# Side-chain changes in a minibinder against a CoA-binding domain

The target was a bacterial CoA-binding domain-containing protein.

Target sequence: MIKIDKDFYENGQVLFIGYSGGKNRPFSKMVYQAFTNNGIKVYALNNKAEGDYDIKVYGSLGELAEVPTTAYVLLKKENVPGILKELGARGIKRIQFQSSRSADASVLEACAQKGIETAVACPLMKFGSGLHRLHGFFAGVR

Starting binder sequence: NPEELKDNEDYREYMREFLDDAEKFMRRKGFSDEEVELIKDALRNGIRSPRQKELMKRLMRAVAQ

Predicted starting complex, target first:
């Protein structure tokens, strides 16, 4: 059972790590819209300077005046340990990983040892519509 | 834009996981290999035959349990 209700997103905010530009932007935009349509404000982060972005995307955590206490991570698993260290240093409380491709057992164990609540589920499973909500049912998302 | 989504790596990975999760559910509910493949095709590409329509109704009844 996976719980990513609105209480998971403290103060109605989420840090969207790995917001994609270029050809991968359509999926990121879909997730972004699912969050915003449900009253969750998105702060998007990607450290690639050459991104073709349709929204404001910050290059580093240091650029944010306030860092949300919940992050959504859309990264390949090999790129997660570095950002996890940085998020931990800034006191992140909850991390939602897009899928098992963004989080392996070692990352989840590291989060547990730091007291970081985790969820492995795409936001569309909760905040999307139609077939995305059906996916949430199959995956056990409440 | 549906065409842009087809070429999107993140979306393709999402759909693959969706279909895998759906398959696990269907096999727990006793759907046959043929039924699973027809339903997965309908989820990916839309309902394209009367057989798929009936199978989707059976799936939704199983979901409602």
């Amino acid at each position: 059972m996976i719980k990513i209700d609105k209480d998971f997103y403290e103060n109605g905010q989420v840090l969207f790590i790995g917001y994609s530009g270029g050809k991968n932007r359509p999926f990121s935009k879909m997730v972004y819209q699912a969050f915003t349509n449900n009253g969750i404000k998105v702060y998007a982060l990607n450290n690639k300077a050459e991104g073709d972005y349709d929204i404001k995307v910050y290059g580093s955590l240091g650029e944010l005046a306030e860092v949300p206490t919940t992050a959504y991570v859309l990264l390949k698993k090999e790129n997660v340990p570095g950002i996890l260290k940085e998020l931990g240093a800034r006191g992140i409380k909850r991390i939602q990983f897009q899928s098992s491709r963004s989080a392996d057992a070692s990352v989840l164990e590291a989060c547990a040892q730091k007291g970081i609540e985790t969820a492995v589920a795409c936001p569309l499973m909760k905040f999307g519509s139609g077939l995305h909500r059906l996916h949430g049912f199959f995956a056990g998302v409440r | 834009n549906p065409e842009e989504l087809k070429d999107n790596e993140d979306y393709r990975e999402y759909m693959r996981e969706f279909l895998d999760d759906a398959e696990k559910f269907m096999r727990r509910k006793g759907f046959s290999d043929e039924e699973v493949e027809l339903i997965k095709d309908a989820l990916r590409n839309g309902i394209r035959s009367p057989r798929q329509k009936e199978l989707m109704k059976r799936l939704m009844r199983a979901v409602a349990q």

All structures and binding effects described here came from computation, not measurement.

## Phenylalanine in place of Asp10, tyrosine in place of Asp21

In the binder's first helix, Asp10 lay against target Phe27 and Leu74, while Asp21 hydrogen-bonded to target His135 and touched Phe138. With both made aromatic, predicted affinity rose, and this variant became the template for further changes.

Phe10 kept the aspartate's neighbours and added target Leu75, Lys76, Gln98 and Arg101. Tyr21 gave up the hydrogen bond and rested on target Phe138 and Ala139. Rings probably suited these partly nonpolar surfaces better than carboxylates, which are costly to bury, although neither change was tested alone.

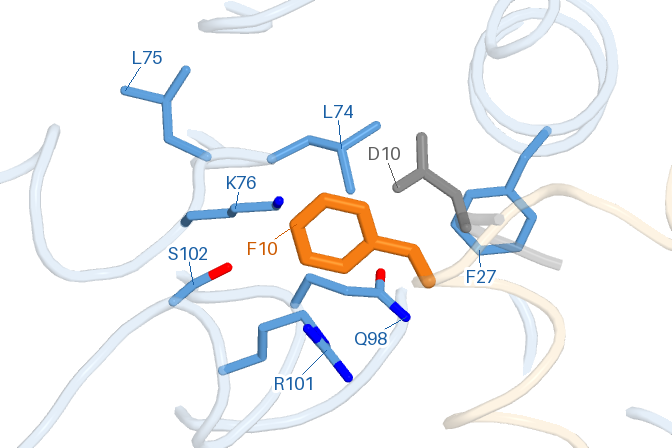
Phenylalanine (orange) in place of Asp10 (gray), with target residues including Phe27, Leu74 and Arg101 (blue). Throughout, dashed lines are the polar contacts of just the one model drawn; some don't hold up in repeat predictions, and the text doesn't count them.

## Asparagine in place of Pro2, leucine in place of Ala22, phenylalanine in place of Leu43

Binder Pro2 had no stable partner, Ala22 touched target Phe138, and Leu43, in the second helix, touched target Leu131. The variant came out ahead in the prediction and became the template.

Asn2 only grazed target Lys48, while Leu22 and Phe43 kept their predecessors' partners, perhaps covering them more fully. Binder Glu3 gained target Ser20, Asn46 and Lys48 as Leu5 lost its contacts, so part of the benefit may have been indirect.

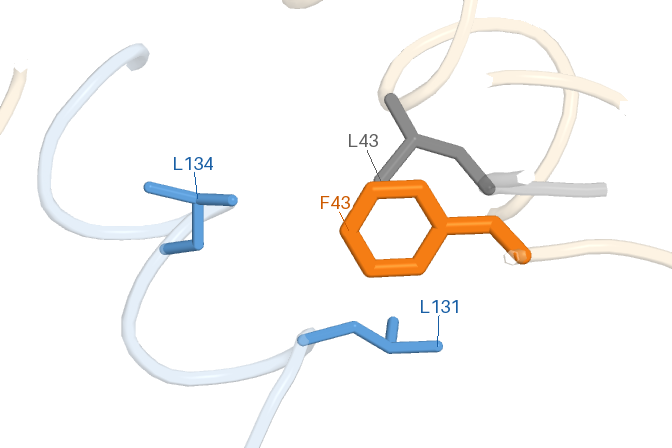
Phenylalanine in place of Leu43, beside target Leu131 and Leu134.

## Leucine in place of Glu13, lysine in place of Glu17, phenylalanine in place of Leu22

Binder Glu13 hydrogen-bonded to target Ser99 and formed a salt bridge with Arg101. Glu17 hydrogen-bonded to target His135, and Leu22 touched target Phe138. Predicted affinity fell sharply.

No reliable binding arrangement emerged. Losing both glutamates' polar bonds, or crowding at position 22, could have been responsible.

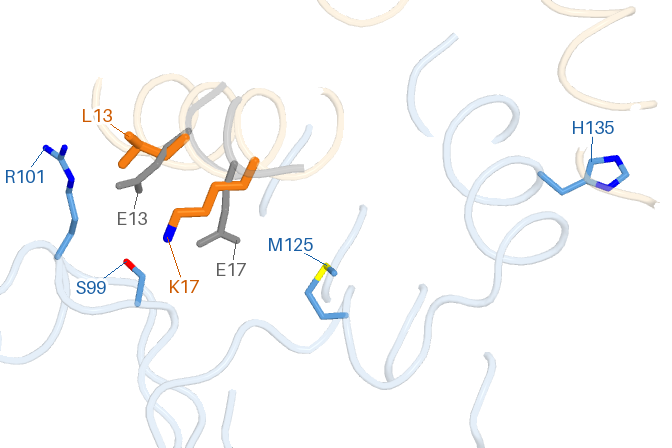
Leucine in place of Glu13 and lysine in place of Glu17, with target Ser99, Arg101 and His135.

## Glutamine in place of Glu17, methionine in place of Phe43

In the template, Glu17 bonded to target His135 and Phe43 leaned on target Leu131. This variant was inferior by the score.

Both replacements kept those contacts, which left the decline without a local explanation. Farther away, binder Glu3 lost its salt bridge to target Lys48, and binder Glu4 and Asp7 parted from target Arg25.

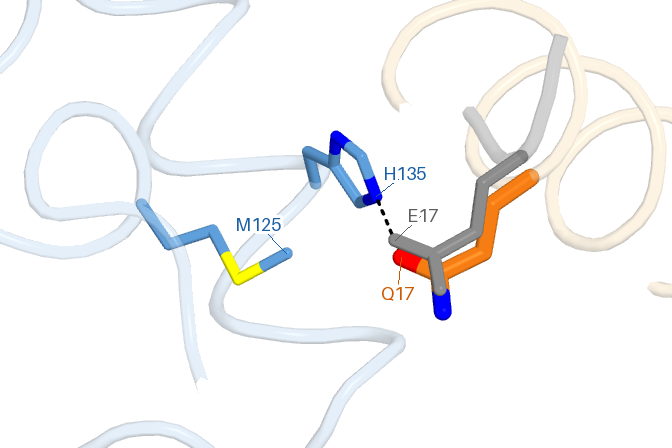
Glutamine in place of Glu17, near target Met125 and His135.

## Glutamate in place of Asp7, glutamine in place of Glu17, isoleucine in place of Met60

Binder Asp7 hydrogen-bonded to the backbone of target Phe27 and Ser28 and to that serine's side chain. Glu17 held target His135, while Met60, in the third helix, brushed target Leu134. The prediction put the variant behind the template.

The binder shifted. Glu7 kept the aspartate's bonds and added target Ser20, but Gln17 lost target His135, which Ile60 scarcely reached. Binder Tyr14 also lost its bond to target His132, suggesting a poorer fit midway along the helix.

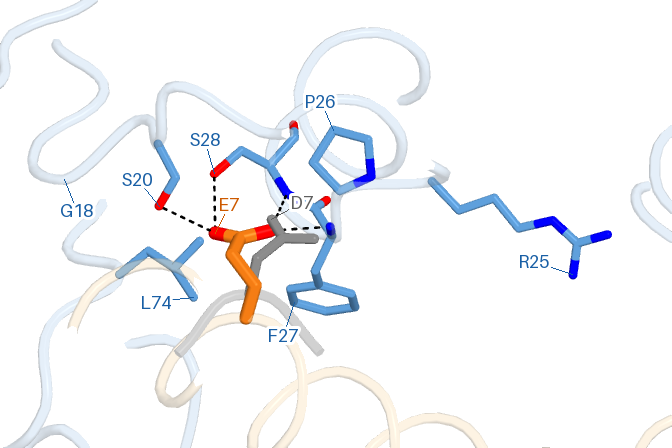
Glutamate in place of Asp7, among target Ser20, Phe27 and Ser28.

## Arginine in place of Glu3, methionine in place of Glu9 and Phe25

Binder Glu3 hydrogen-bonded to target Asn46 and paired with Lys48, Glu9 paired with target Arg101, and Phe25 touched target Phe138. The variant was far inferior by the score.

In a shifted complex, Arg3 and Met25 had no lasting contacts, and Met9 touched target Arg101 without a salt bridge. Removing acids beside basic target residues, along with an aromatic contact, plausibly loosened both ends of the helix.

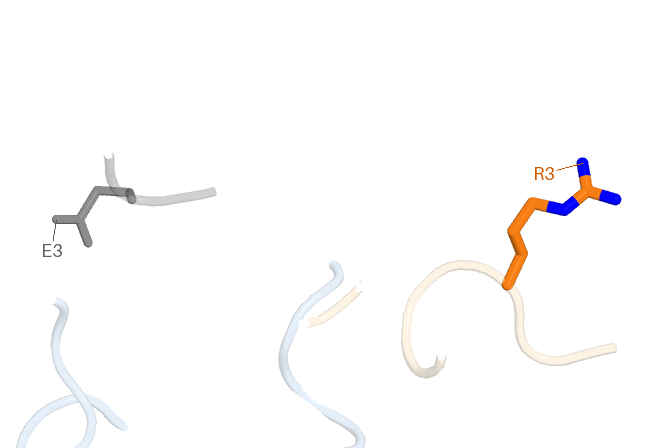
Arginine in place of Glu3, with the old binder overlaid on the new pose and no target residue near enough to draw.

## Asparagine in place of Glu3, leucine in place of Phe18, isoleucine in place of Leu22

Binder Glu3 contacted target Ser20, Asn46 and Lys48. Phe18 sat among target Leu131, Leu134, His135 and Phe138, sharing the last with binder Leu22. A large fall in predicted affinity followed.

The binder moved and Asn3 disengaged. Leu18 merely skimmed target Met125 and Leu134, and Ile22 switched to target Leu131 and Leu134. Leucine may have been too small to replace the ring, though its effect was not isolated.

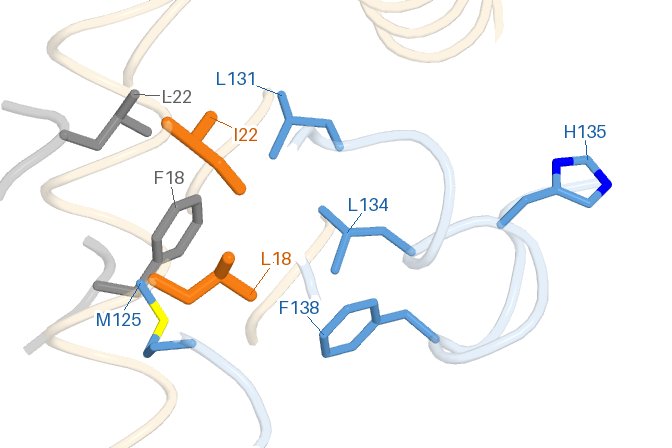
Leucine in place of Phe18 and isoleucine in place of Leu22, with target Leu131, Leu134 and Phe138.

## Glycine in place of Glu3, valine in place of Phe10

Binder Glu3 bonded to target Asn46 and Lys48, and Phe10 nestled among target Phe27, Leu74, Leu75, Gln98 and Arg101. The variant came out far behind in the prediction.

The binder could not be placed with confidence. Glycine lacks a side chain, valine has little of a ring's reach, and both favor helices poorly, any of which might have contributed.

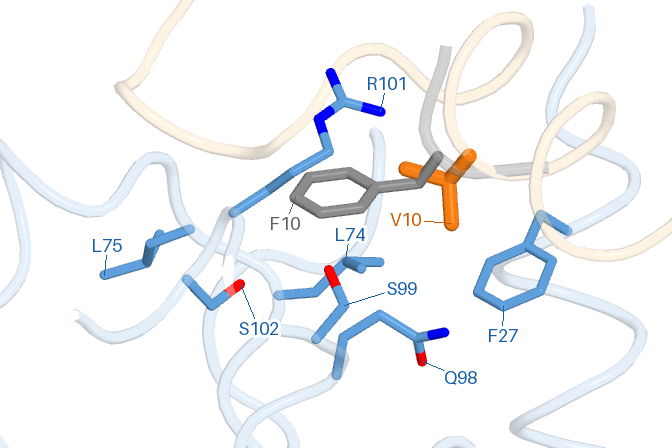
Valine in place of Phe10, with target Phe27, Leu74 and Gln98.

## Leucine in place of Glu17, threonine in place of Leu22

Binder Glu17 and Leu22 met target His135 and Phe138, respectively. Replacing them made predicted affinity fall steeply.

Leu17 found no regular partner, Thr22 only brushed target Leu131, and binder Tyr14 lost target His135. The changes probably reversed the pattern suited to this surface: polar beside the histidine, nonpolar beside the phenylalanine.

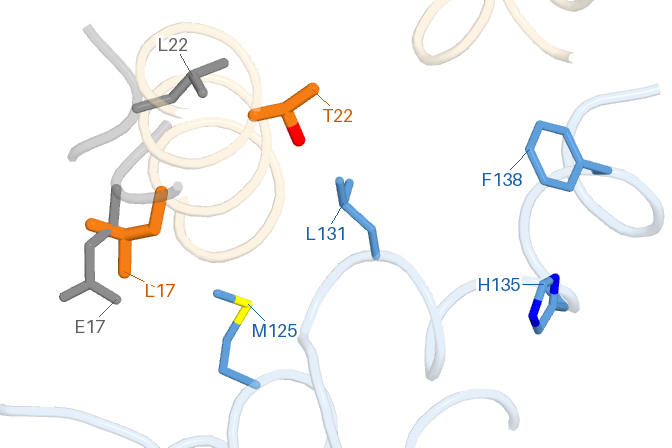
Leucine in place of Glu17 and threonine in place of Leu22, with target Leu131, His135 and Phe138.

## Aspartate in place of Glu4, phenylalanine in place of Leu19, lysine in place of Arg27

Binder Glu4 touched target Arg25, whereas binder Leu19 and Arg27 made no sustained target contact. The variant was superior by the score, and all three changes entered the template.

Asp4 lay against target Gly22 and Asn24 and hydrogen-bonded to the backbone of Lys23 and Asn24. Binder Glu3 gained bonds to target Ser20 and Gly21. The shorter acid probably fitted this loop more closely, although Phe19 and Lys27, still outside the interface, may have helped indirectly.

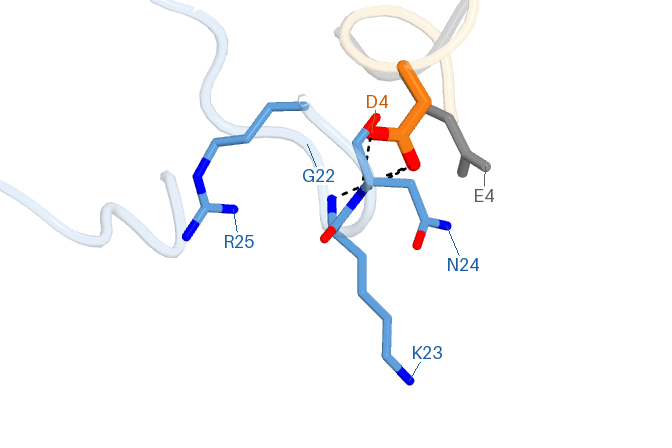
Aspartate in place of Glu4, beside target Gly22, Lys23, Asn24 and Arg25.

## Serine in place of Glu3 and Tyr14

Binder Glu3 bonded to target Ser20, Gly21 and Asn46. Tyr14 lay among target Phe27, Cys122, Leu124 and Met125 and hydrogen-bonded to His132 and His135. The prediction left this variant far behind.

No dependable complex was obtained. Serine retains a hydroxyl but was presumably too short to fill the tyrosine's pocket or match the glutamate's reach.

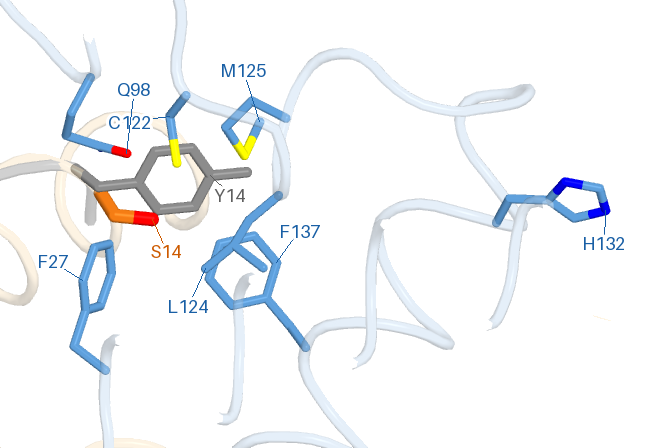
Serine in place of Tyr14, with target Phe27, Cys122, Leu124 and His132.

## Glutamine in place of Phe18, lysine in place of Phe25

Binder Phe18 covered target Leu131, Leu134, His135 and Phe138, and Phe25 met target Phe137 and Phe138. Predicted affinity fell greatly.

The binder shifted, with Gln18 bonding to the backbone of target Gly130 and Lys25 left without a partner. Polar side chains were likely a poor match for this hydrophobic patch.

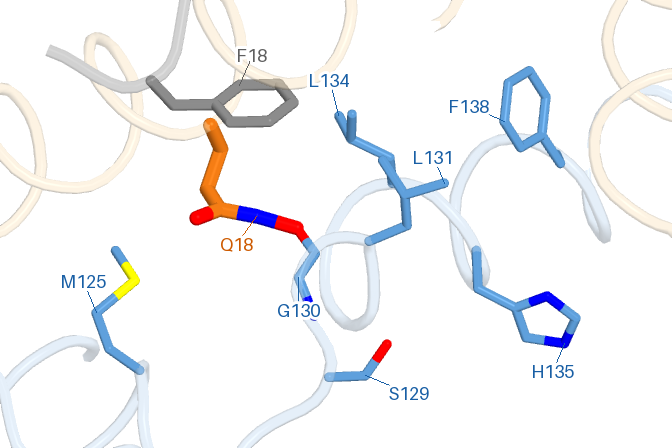
Glutamine in place of Phe18, with target Gly130, Leu131, Leu134 and Phe138.

## Glutamate in place of Asp7, aspartate in place of Tyr14, phenylalanine in place of Val63

Binder Asp7 bonded to target Phe27 and Ser28, Tyr14 bridged target His132 and His135, and Val63, in the third helix, touched target Leu134 and Phe137. By the score, the variant was much inferior.

The binder adopted a different orientation. Glu7 kept the backbone bonds, but Asp14 moved to target Ser99 and Arg101, and Phe63 to target Met30. A short, charged residue probably could not hold the tyrosine's pocket.

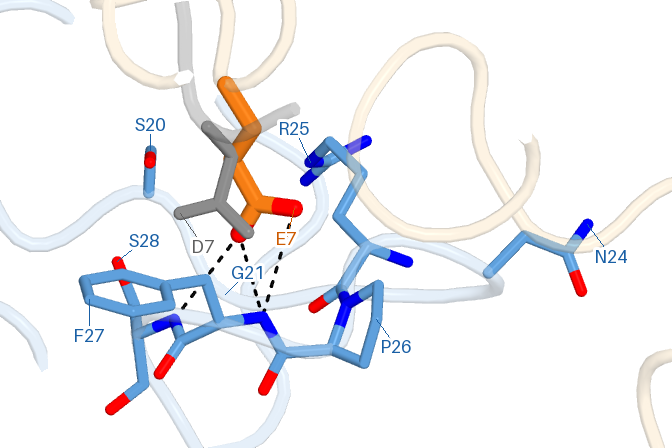
Glutamate in place of Asp7, near target Arg25, Phe27 and Ser28.

## Tyrosine in place of Asp7, phenylalanine in place of Tyr21

Binder Asp7 bonded to Phe27 and Ser28 at the start of a target helix, and Tyr21 rested on target His135, Phe138 and Ala139. This pair came out far behind in the prediction.

In the displaced binder, Tyr7 made no stable contact and Glu3 lost its bonds to target Ser20 and Gly21, while Phe21 still reached target His135 and Phe138. Losing the acid that capped the target helix seemed the likelier cause.

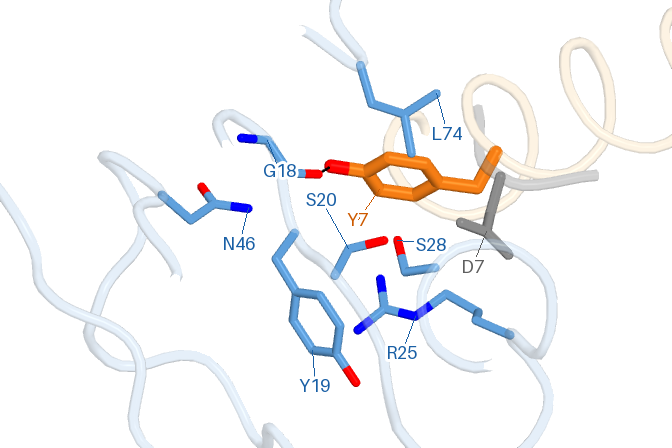
Tyrosine in place of Asp7, with target Ser20, Arg25 and Ser28.

## Threonine in place of Glu3, arginine in place of Lys6, tyrosine in place of Phe10

Binder Glu3 held target Ser20, Gly21 and Asn46, Lys6 bonded to the backbone of target Gly18 and Leu74, and Phe10 occupied the site around target Phe27 and Leu74. Predicted affinity fell.

Thr3 and Arg6 both disengaged, and binder Asp4 lost its bonds to the target backbone. Tyr10 stayed put and bonded to the backbone of target Lys76, which apparently did not offset those losses.

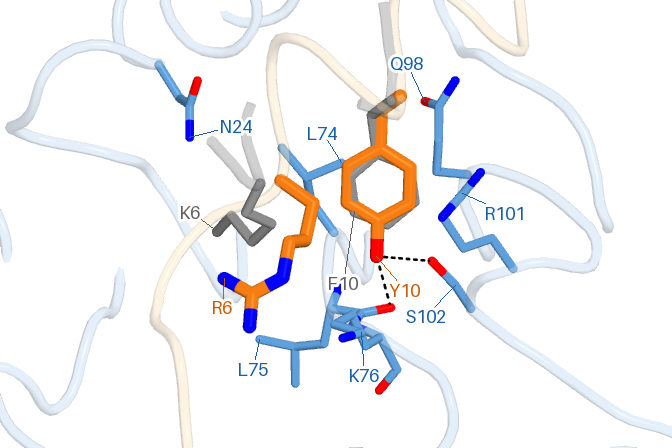
Tyrosine in place of Phe10 and arginine in place of Lys6, with target Leu74, Lys76 and Arg101.

## Aspartate in place of Glu3, arginine in place of Tyr21, isoleucine in place of Val63

Binder Glu3 contacted target Ser20, Gly21, Asn46 and Lys48. Tyr21 covered target His135, Phe138 and Ala139, and Val63 met target Leu134 and Phe137. The score showed a far inferior variant.

Asp3 kept bonds to target Gly21 and Asn46 but missed Lys48. Arg21 touched only target Met125, Ile63 only target Leu134, and binder Tyr14 lost target His132. Poorer coverage of the hydrophobic patch was a plausible cause.

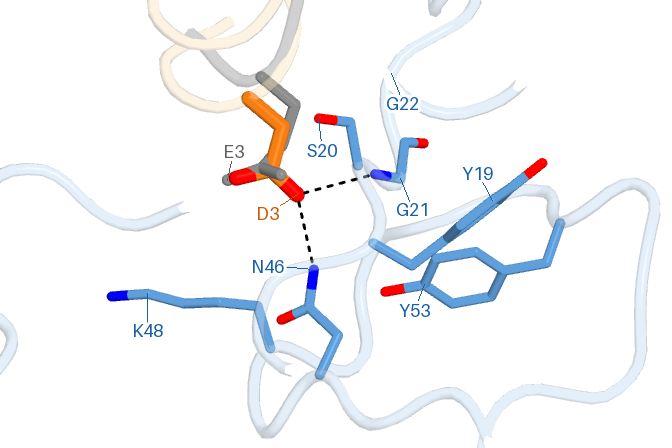
Aspartate in place of Glu3, with target Ser20, Gly21, Asn46 and Lys48.

## The resulting design and the target's preferences

The best design was the template that introduced Asp4, Phe19 and Lys27 while retaining Asn2, Phe10, Tyr21, Leu22 and Phe43. It came out far ahead of the starting binder in the prediction, with a confidently modelled interface.

Final binder sequence: NNEDLKDNEFYREYMREFFDYLEKFMKRKGFSDEEVELIKDAFRNGIRSPRQKELMKRLMRAVAQ

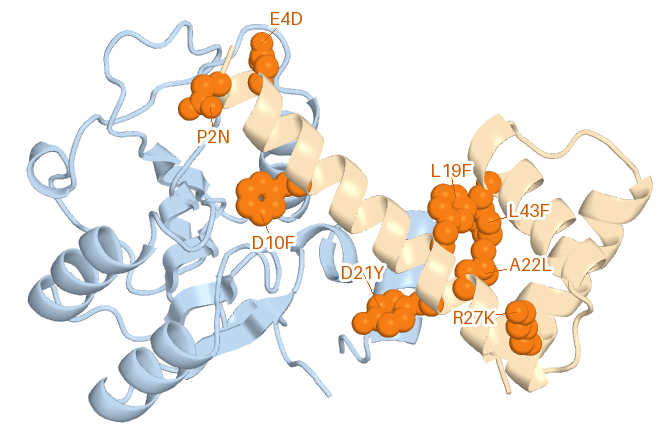
The final complex, with the target pale blue, the binder pale orange and side chains differing from the start as orange spheres.

The predictions favored an interface carried by the binder's first helix. Near its start, Glu3, Asp4, Lys6 and Asp7 supplied charged side chains that hydrogen-bonded largely to the target backbone. Its middle called for a ring at position 10 beside target Phe27 and Leu74, and a tyrosine at 14 reaching target His132 and His135. Glutamates at 13 and 17 served target Arg101 and His135, respectively. Beyond them, binder Phe18, Tyr21, Leu22 and Phe25, supported by Phe43 and Val63, gave aromatic or nonpolar cover to the target patch from Leu131 to Ala139.

Variants were disfavored when they replaced the acids at binder positions 3, 7 or 17, even conservatively, or exchanged interface rings for smaller or charged side chains. Because every variant combined changes, these preferences for individual positions remained inferences.